# Side-chain swaps in a minibinder against a DUF302 protein

The starting design is a helical, 63-residue minibinder that rests helices 1 and 3 against the strands and nearby loops of its target, a DUF302 domain-containing protein from the Rhizobium/Agrobacterium group. All structures and outcomes here come from computer modelling of the interface, not from measurement.

Target: MIDAVGGNDIKTLPKVFASWADVESAVHELVAAKSDIQRDTFENTRVLIRFASDRYPVPDKVCLGYWPNIRLCWSSTESTCEIEVNENQYEFYRFSDAASQITHVDVTRDDVLDEVRALLDGALLQVGG

Starting design: MSEEEMENMNKAMQIILHIKDKVLQNALFELLDIYVKQGTAEDADVIVRGIYREYVKEERRKQ

The predicted pose of the binder on its target:
């Protein structure tokens, strides 16, 4: 018996992730459930997870984005930060009451993870965001 | 409207505000209004992000 009371269905009851391993498991479940997610989208998500796993807090939501993407979400009382992953880009979104920031970063850039780091540092490691 | 639908609506509106082509921007606000009145706000979020991705690609090609 899986001791995941009320948490078997990702859509219905989003699981609170205790670790980045749980996040990776959630991504695998999404990919298994949706055959249309491209291999490159899945691999780019795994690269992102590996990069983030010892640097940032876990997201509070992992879900499908606009078709056929994977979205990681971090929410606070003041703002929401999202990375939506597709086959060739990381799409960064930060939404607050007064403003939004949108940055699309090509995965083929030599400095792609440096840019992702700058975006996530700003969104997740700055108090009062 | 549910809290989730309100969040998705707000995100869609904020994305549309990043579009500098005013004709496209106004058209998307009109489409968003139609989706809200028909109770399909989650579909609006999906469509707006997909159109915005294509808009950004076209803007980069023009450079």
């Amino acid at each position: 018996m899986i001791d995941a009371v009320g948490g078997n269905d990702i859509k219905t009851l989003p699981k609170v992730f205790a670790s980045w391993a749980d996040v990776e498991s959630a991504v695998h479940e999404l990919v298994a459930a949706k055959s249309d997610i491209q291999r490159d989208t899945f691999e780019n998500t795994r690269v992102l997870i590996r990069f983030a796993s010892d640097r940032y807090p876990v997201p509070d939501k992992v879900c499908l984005g606009y078709w056929p993407n994977i979205r990681l979400c971090w929410s606070s009382t003041e703002s929401t930060c999202e990375i939506e992953v597709n086959e060739n880009q990381y799409e960064f979104y930060r939404f607050s009451d007064a403003a939004s920031q949108i940055t699309h970063v090509d995965v083929t850039r030599d400095d792609v993870l440096d840019e992702v780091r700058a975006l996530l540092d700003g969104a997740l490691l700055q108090v009062g965001g | 409207m549910s809290e989730e639908e309100m969040e998705n609506m707000n995100k869609a509106m904020q994305i549309i505000l990043h579009i500098k082509d005013k004709v496209l921007q106004n058209a998307l606000f009109e489409l968003l209004d139609i989706y809200v009145k028909q109770g399909t706000a989650e579909d609006a979020d999906v469509i707006v992000r997909g159109i915005y991705r294509e808009y950004v690609k076209e803007e980069r090609r023009k450079q």

On binder helix 1, K11, Q14, I15 and H18 cover a largely hydrophobic patch around target Y93, F95 and I102. From helix 3, D45, R49, R53 and R60 form salt bridges, while V46 and Y52 add packing. This design is the first running best.

## Candidate 1

What happens with K11R, Q14G and D45I together?

Prediction: The candidate ranks far worse than the running best. Binder K11 and D45 originally pair with target E82 and R71, and Q14 lies against target F95 and S100. The variant has no reliable placement, but losing the acid at 45 and the side chain at 14 could both hurt.

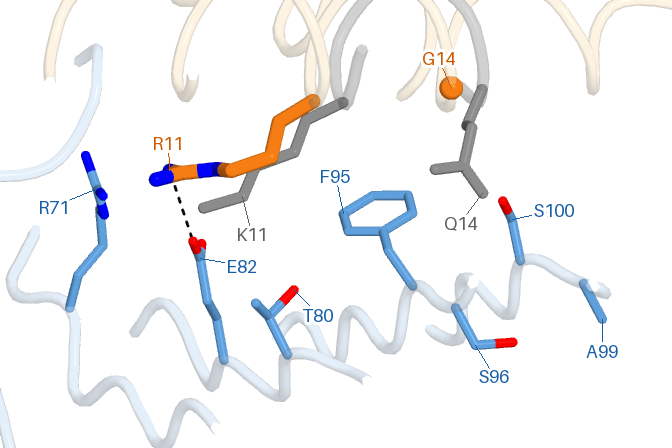
K11R and Q14G near target E82, F95 and S100, with old side chains gray, new ones orange and target residues blue. Each close-up shows one of several predicted models, with close polar atoms joined by dashes; some don't hold up in repeat predictions, and the text doesn't count them.

## Candidate 2

How does R49E, on helix 3, fare?

Prediction: It ranks far worse. Binder R49 bridges to target E82 and E84 and leans on Y66, R71 and Y93. The new contacts are uncertain, but glutamate would presumably be repelled by those two acids.

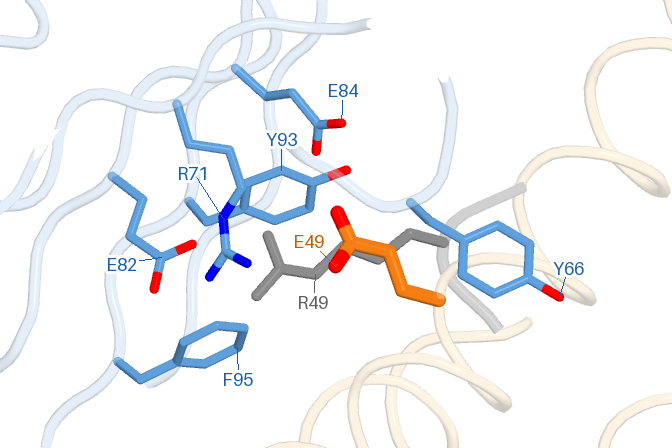
R49E beside target R71, E82, E84 and Y93.

## Candidate 3

What follows from K11I, Q14W and R53N?

Prediction: Together they rank far worse, with no clear binding position. The swaps remove the charges that binder K11 and R53 offer to target E82 and E87, and add bulk where Q14 meets target F95. Their separate effects are unknown.

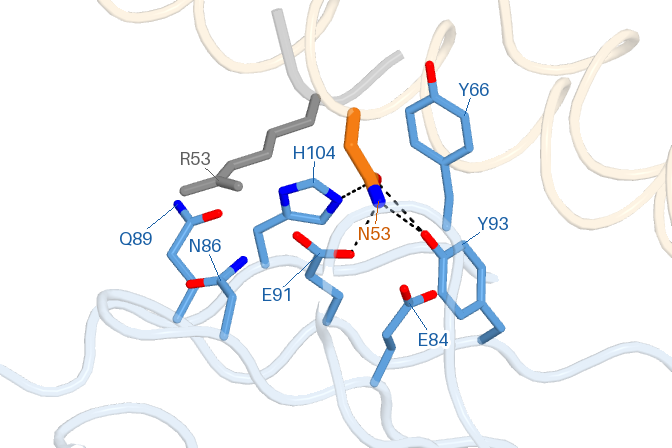
R53N among target Y66, N86 and E91.

## Candidate 4

Where do E4W, I15H and R53S leave the design?

Prediction: It ranks far worse and cannot be placed with confidence. Binder E4 only grazes target K61, whereas I15 nestles among target Y93, F95 and I102. A more polar histidine may suit that patch poorly, and serine at 53 cannot keep the salt bridge to target E87.

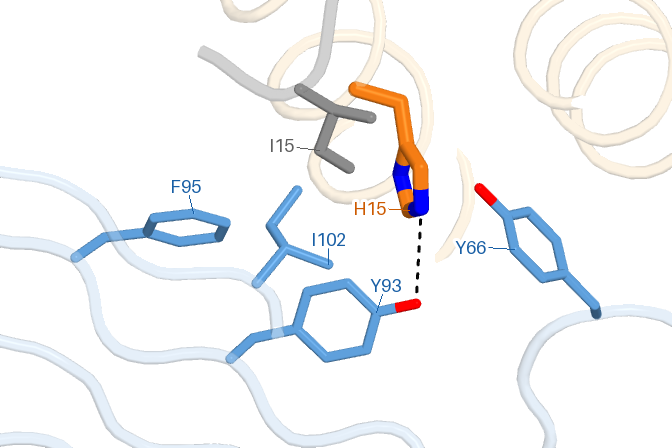
I15H with target Y93, F95 and I102.

## Candidate 5

How do Q14R, R49Q and R53E compare with the running best?

Prediction: This set ranks far worse. Binder R49 and R53 originally reach target E82, E84 and E87. Neutralizing one arginine and reversing the other's charge probably spoils that match, though there is no dependable pose to confirm it.

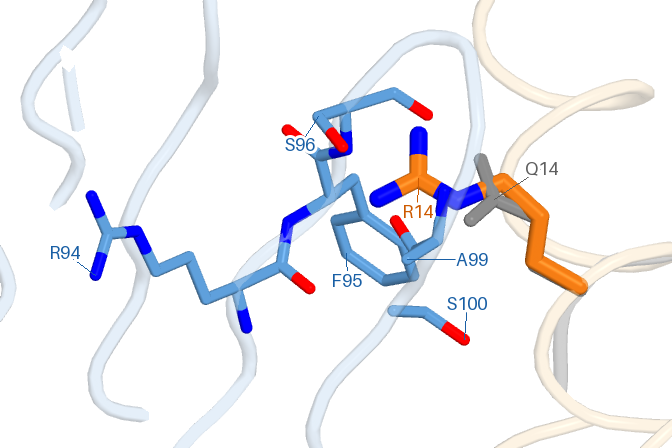
Q14R, laid onto the earlier design's pose, near target F95 and S100.

## Candidate 6

What does R49K do on its own?

Prediction: It ranks worse. Lysine keeps the charge that faces target E82 and E84 but lacks arginine's flat, branched tip, which may matter in this arrangement. The variant's placement is too uncertain to show the cause.

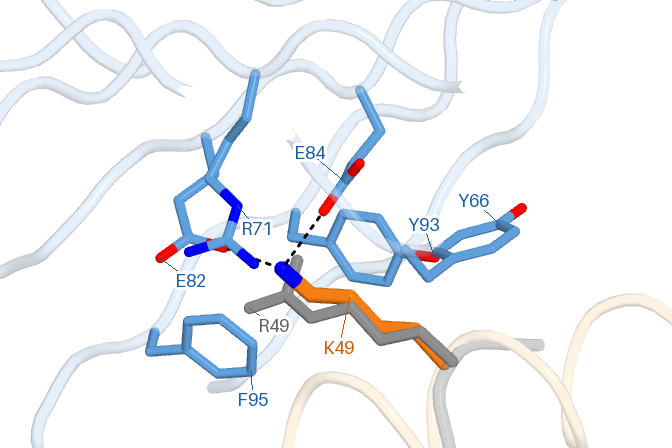
R49K beside target Y66, E82, E84 and Y93.

## Candidate 7

What comes of K11E, I15W and G50F?

Prediction: The result ranks far worse, and its pose is unresolved. An acid at binder 11 would face target E82, the lysine's former partner. The large rings may also crowd the interface, where I15 fits against target Y93, F95 and I102 and G50 just brushes target Y66.

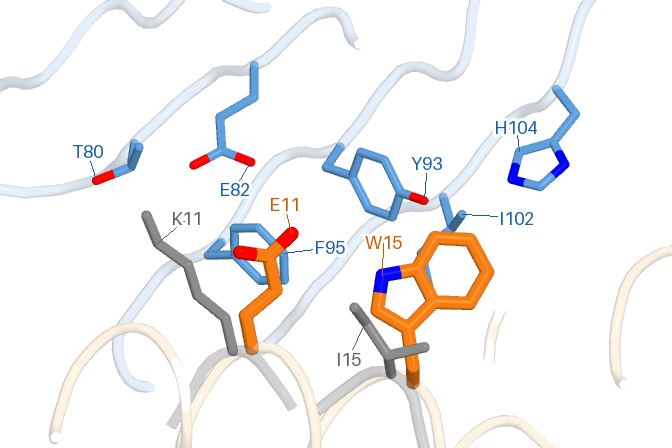
I15W and K11E, laid onto the earlier design's pose, near target E82, Y93 and F95.

## Candidate 8

How does the design respond to K11R, I15Q and D45E?

Prediction: It ranks far worse, without a trustworthy pose. Binder positions 11 and 45 keep their charges, but longer side chains might misalign with target E82 and R71. Glutamine at 15 also brings a polar amide to the target's hydrophobic patch.

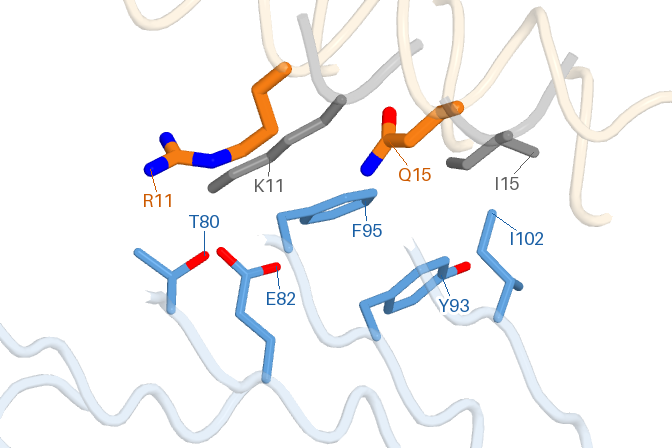
I15Q and K11R with target E82, F95 and I102.

## Candidate 9

What is the effect of K11I, Q14L and R53M?

Prediction: The trio ranks far worse. All three new side chains are hydrophobic, and none can replace the salt bridges to target E82 and E87. That loss is a plausible cause, although the new contacts cannot be read reliably.

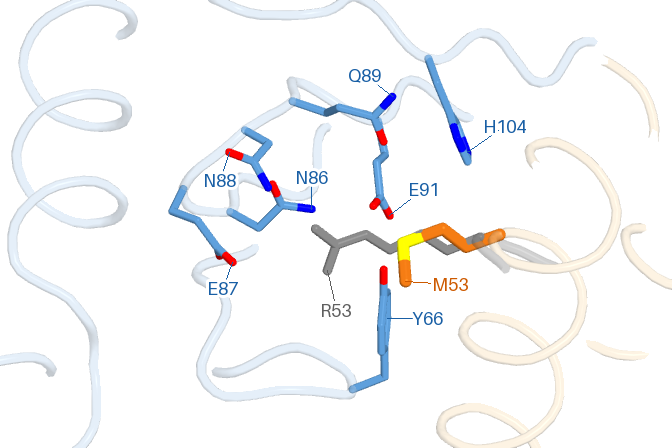
R53M near target Y66, N86 and E87.

## Candidate 10

Where do I15L, D45L and R53L rank?

Prediction: They rank far worse, leaving the binder's position in doubt. Leucine keeps position 15 hydrophobic while changing its shape. At 45 and 53 it removes the charged partners of target R71 and E87, which may contribute.

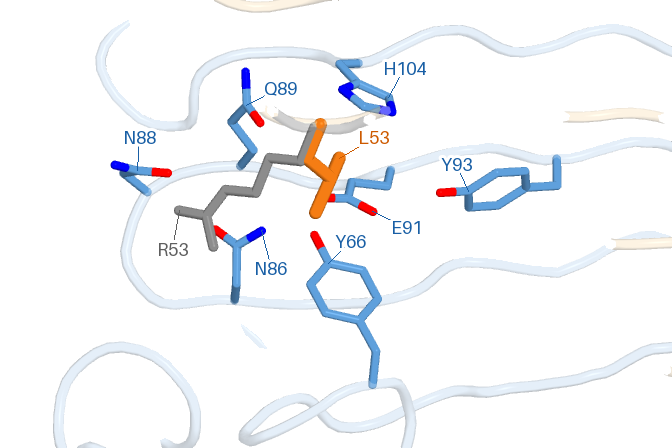
R53L, laid onto the earlier design's pose, near target Y66, N86 and E91.

## Candidate 11

What happens when I15W, D45E and G50F are combined?

Prediction: The combination ranks far worse and yields no convincing pose. Every charge is retained, so shape is the likelier problem: added bulk near target Y93 and Y66, or an altered reach toward target R71.

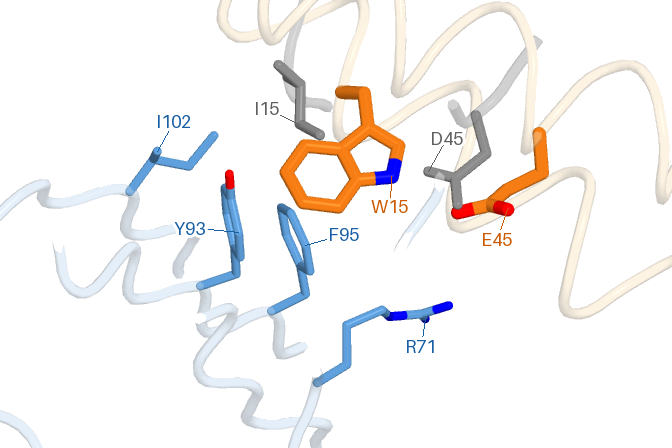
I15W and D45E with target R71, Y93, F95 and I102.

## Candidate 12

How does V46G, on helix 3, fare?

Prediction: It ranks far better and becomes the running best. Binder V46 rests on target Y66, whereas G46 makes a backbone hydrogen bond to target W67. Binder D43 and I47 now meet Y66 in place of R49 and R53. R53 also leaves target N86 and gains a salt bridge to target E91.

Glycine usually costs a helix some stability, but here removing the side chain seems to let the backbone settle closer to the target's loop.

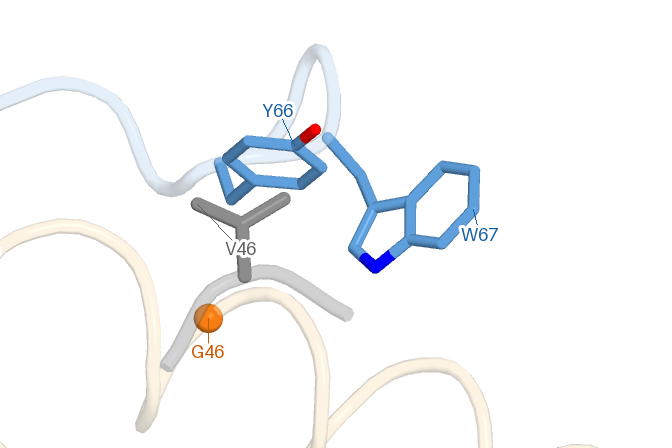
V46G beside target Y66 and W67.

## Candidate 13

With G46 carried forward, what does R49K do?

Prediction: It ranks better, giving a new running best. Like arginine, binder K49 bridges to target E82 and E84, touches Y93 and sits near the like-charged R71, but it also packs against E84. Binder I47 gains a backbone hydrogen bond to target W67, although D45 now lies near target E82, another acid.

The same swap ranks worse in candidate 6, so its effect depends on position 46, perhaps through how helix 3 is seated.

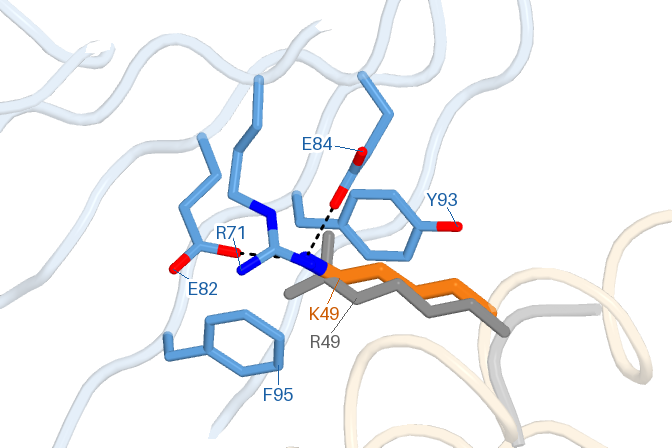
R49K among target R71, E82, E84 and Y93.

## Candidate 14

What does R53T do in the design carrying G46 and K49?

Prediction: This swap ranks worse and is dropped. Binder T53 hydrogen-bonds to target E91 and contacts both E91 and H104, but arginine's salt bridge to E91 is gone. The neutral contacts apparently do not make up for the charge pair.

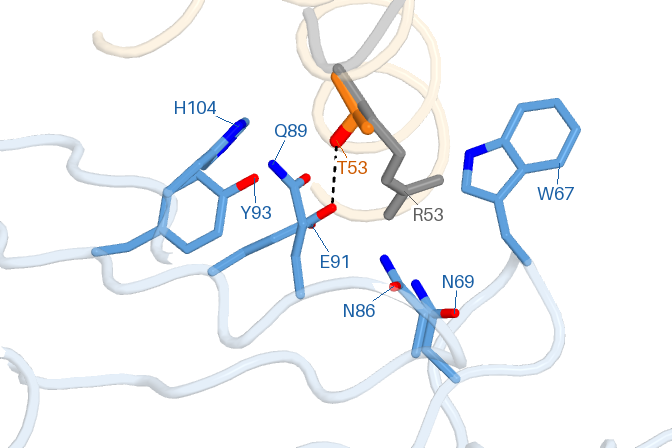
R53T near target E91, Y93 and H104.

## Candidate 15

How does E7T, on helix 1, compare?

Prediction: The ranking is about the same, and the running best keeps E7. That glutamate only skims target T80, and threonine finds no lasting contact, as expected for a position at the interface's edge.

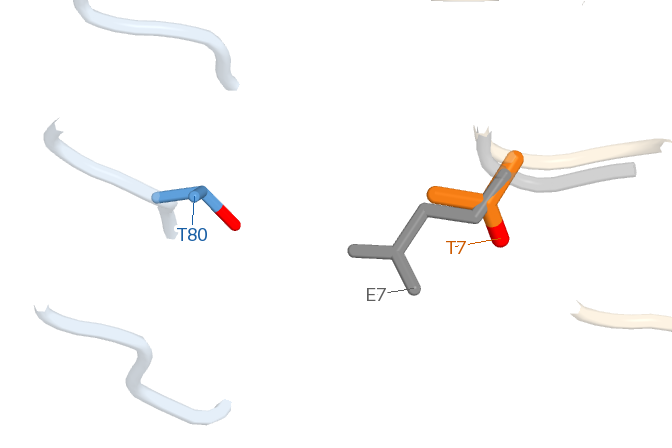
E7T near target T80.

## Candidate 16

What follows from E3P, T40R and K49R?

Prediction: The candidate ranks better, and all three swaps are kept. Binder positions 3, on helix 1, and 40, in a loop, make no persistent target contact before or after. R49 retains the bridges to target E82 and E84 and the contact with Y93, but not lysine's packing on E84.

Binder D45 is no longer close to target E82, while K11 comes near the like-charged target R71. Binder E4 loses a salt bridge to target K61, and I47 its hydrogen bond to target W67. These mixed changes do not clearly explain the gain, and no single swap can take the credit.

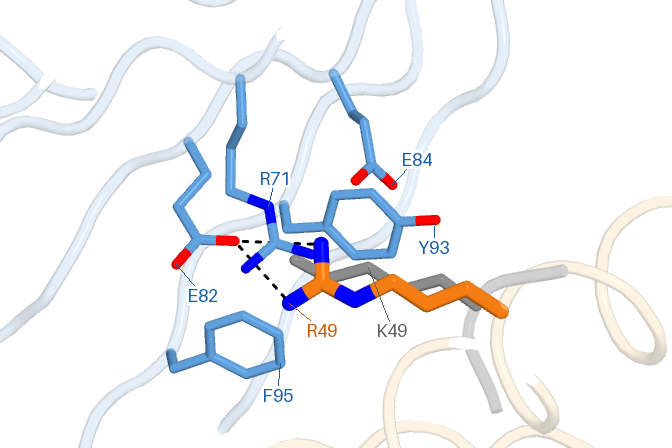
K49R with target R71, E82, E84 and Y93.

## The overall best design

Candidate 16 is the overall best, ranking far better than the start with a confidently predicted interface. It carries E3P, T40R and V46G, with position 49 back at its original arginine.

Final design: MSPEEMENMNKAMQIILHIKDKVLQNALFELLDIYVKQGRAEDADGIVRGIYREYVKEERRKQ

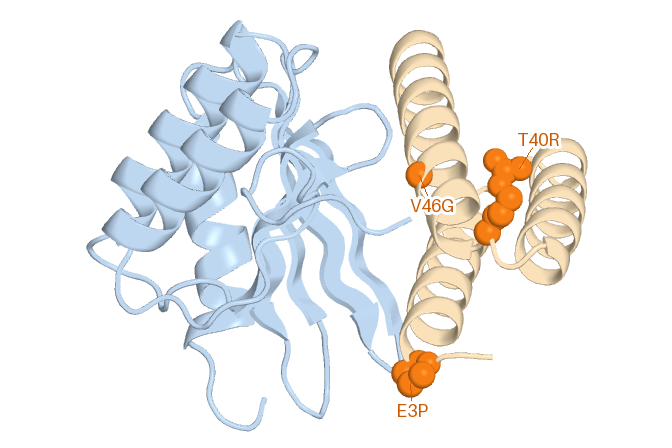
The whole final complex, with the target pale blue, the binder pale orange and side chains that differ from the start as orange spheres.

## What this target wants from a binder

The predictions most clearly favor glycine over valine at binder 46, with its backbone bonding to target W67 while binder D43 and I47 lie against target Y66.

They also favor positive side chains facing the target's acids. Binder 49 pairs with target E82 and E84 as either arginine or lysine, with the preference depending on the rest of the design. At 53, arginine is favored over threonine opposite target E91.

The best model keeps hydrophobic I15 on target Y93, F95 and I102, flanked by binder Q14, H18 and Y52. It also retains salt bridges from binder K11, D45 and R60 to target E82, R71 and D106, respectively. None of these positions is swapped alone, so their individual importance is less certain.

The predictions argue against an acid at 49 and against losing the charge at 53. They also disfavor combinations that strip away salt bridges or put polar or bulky residues at 15.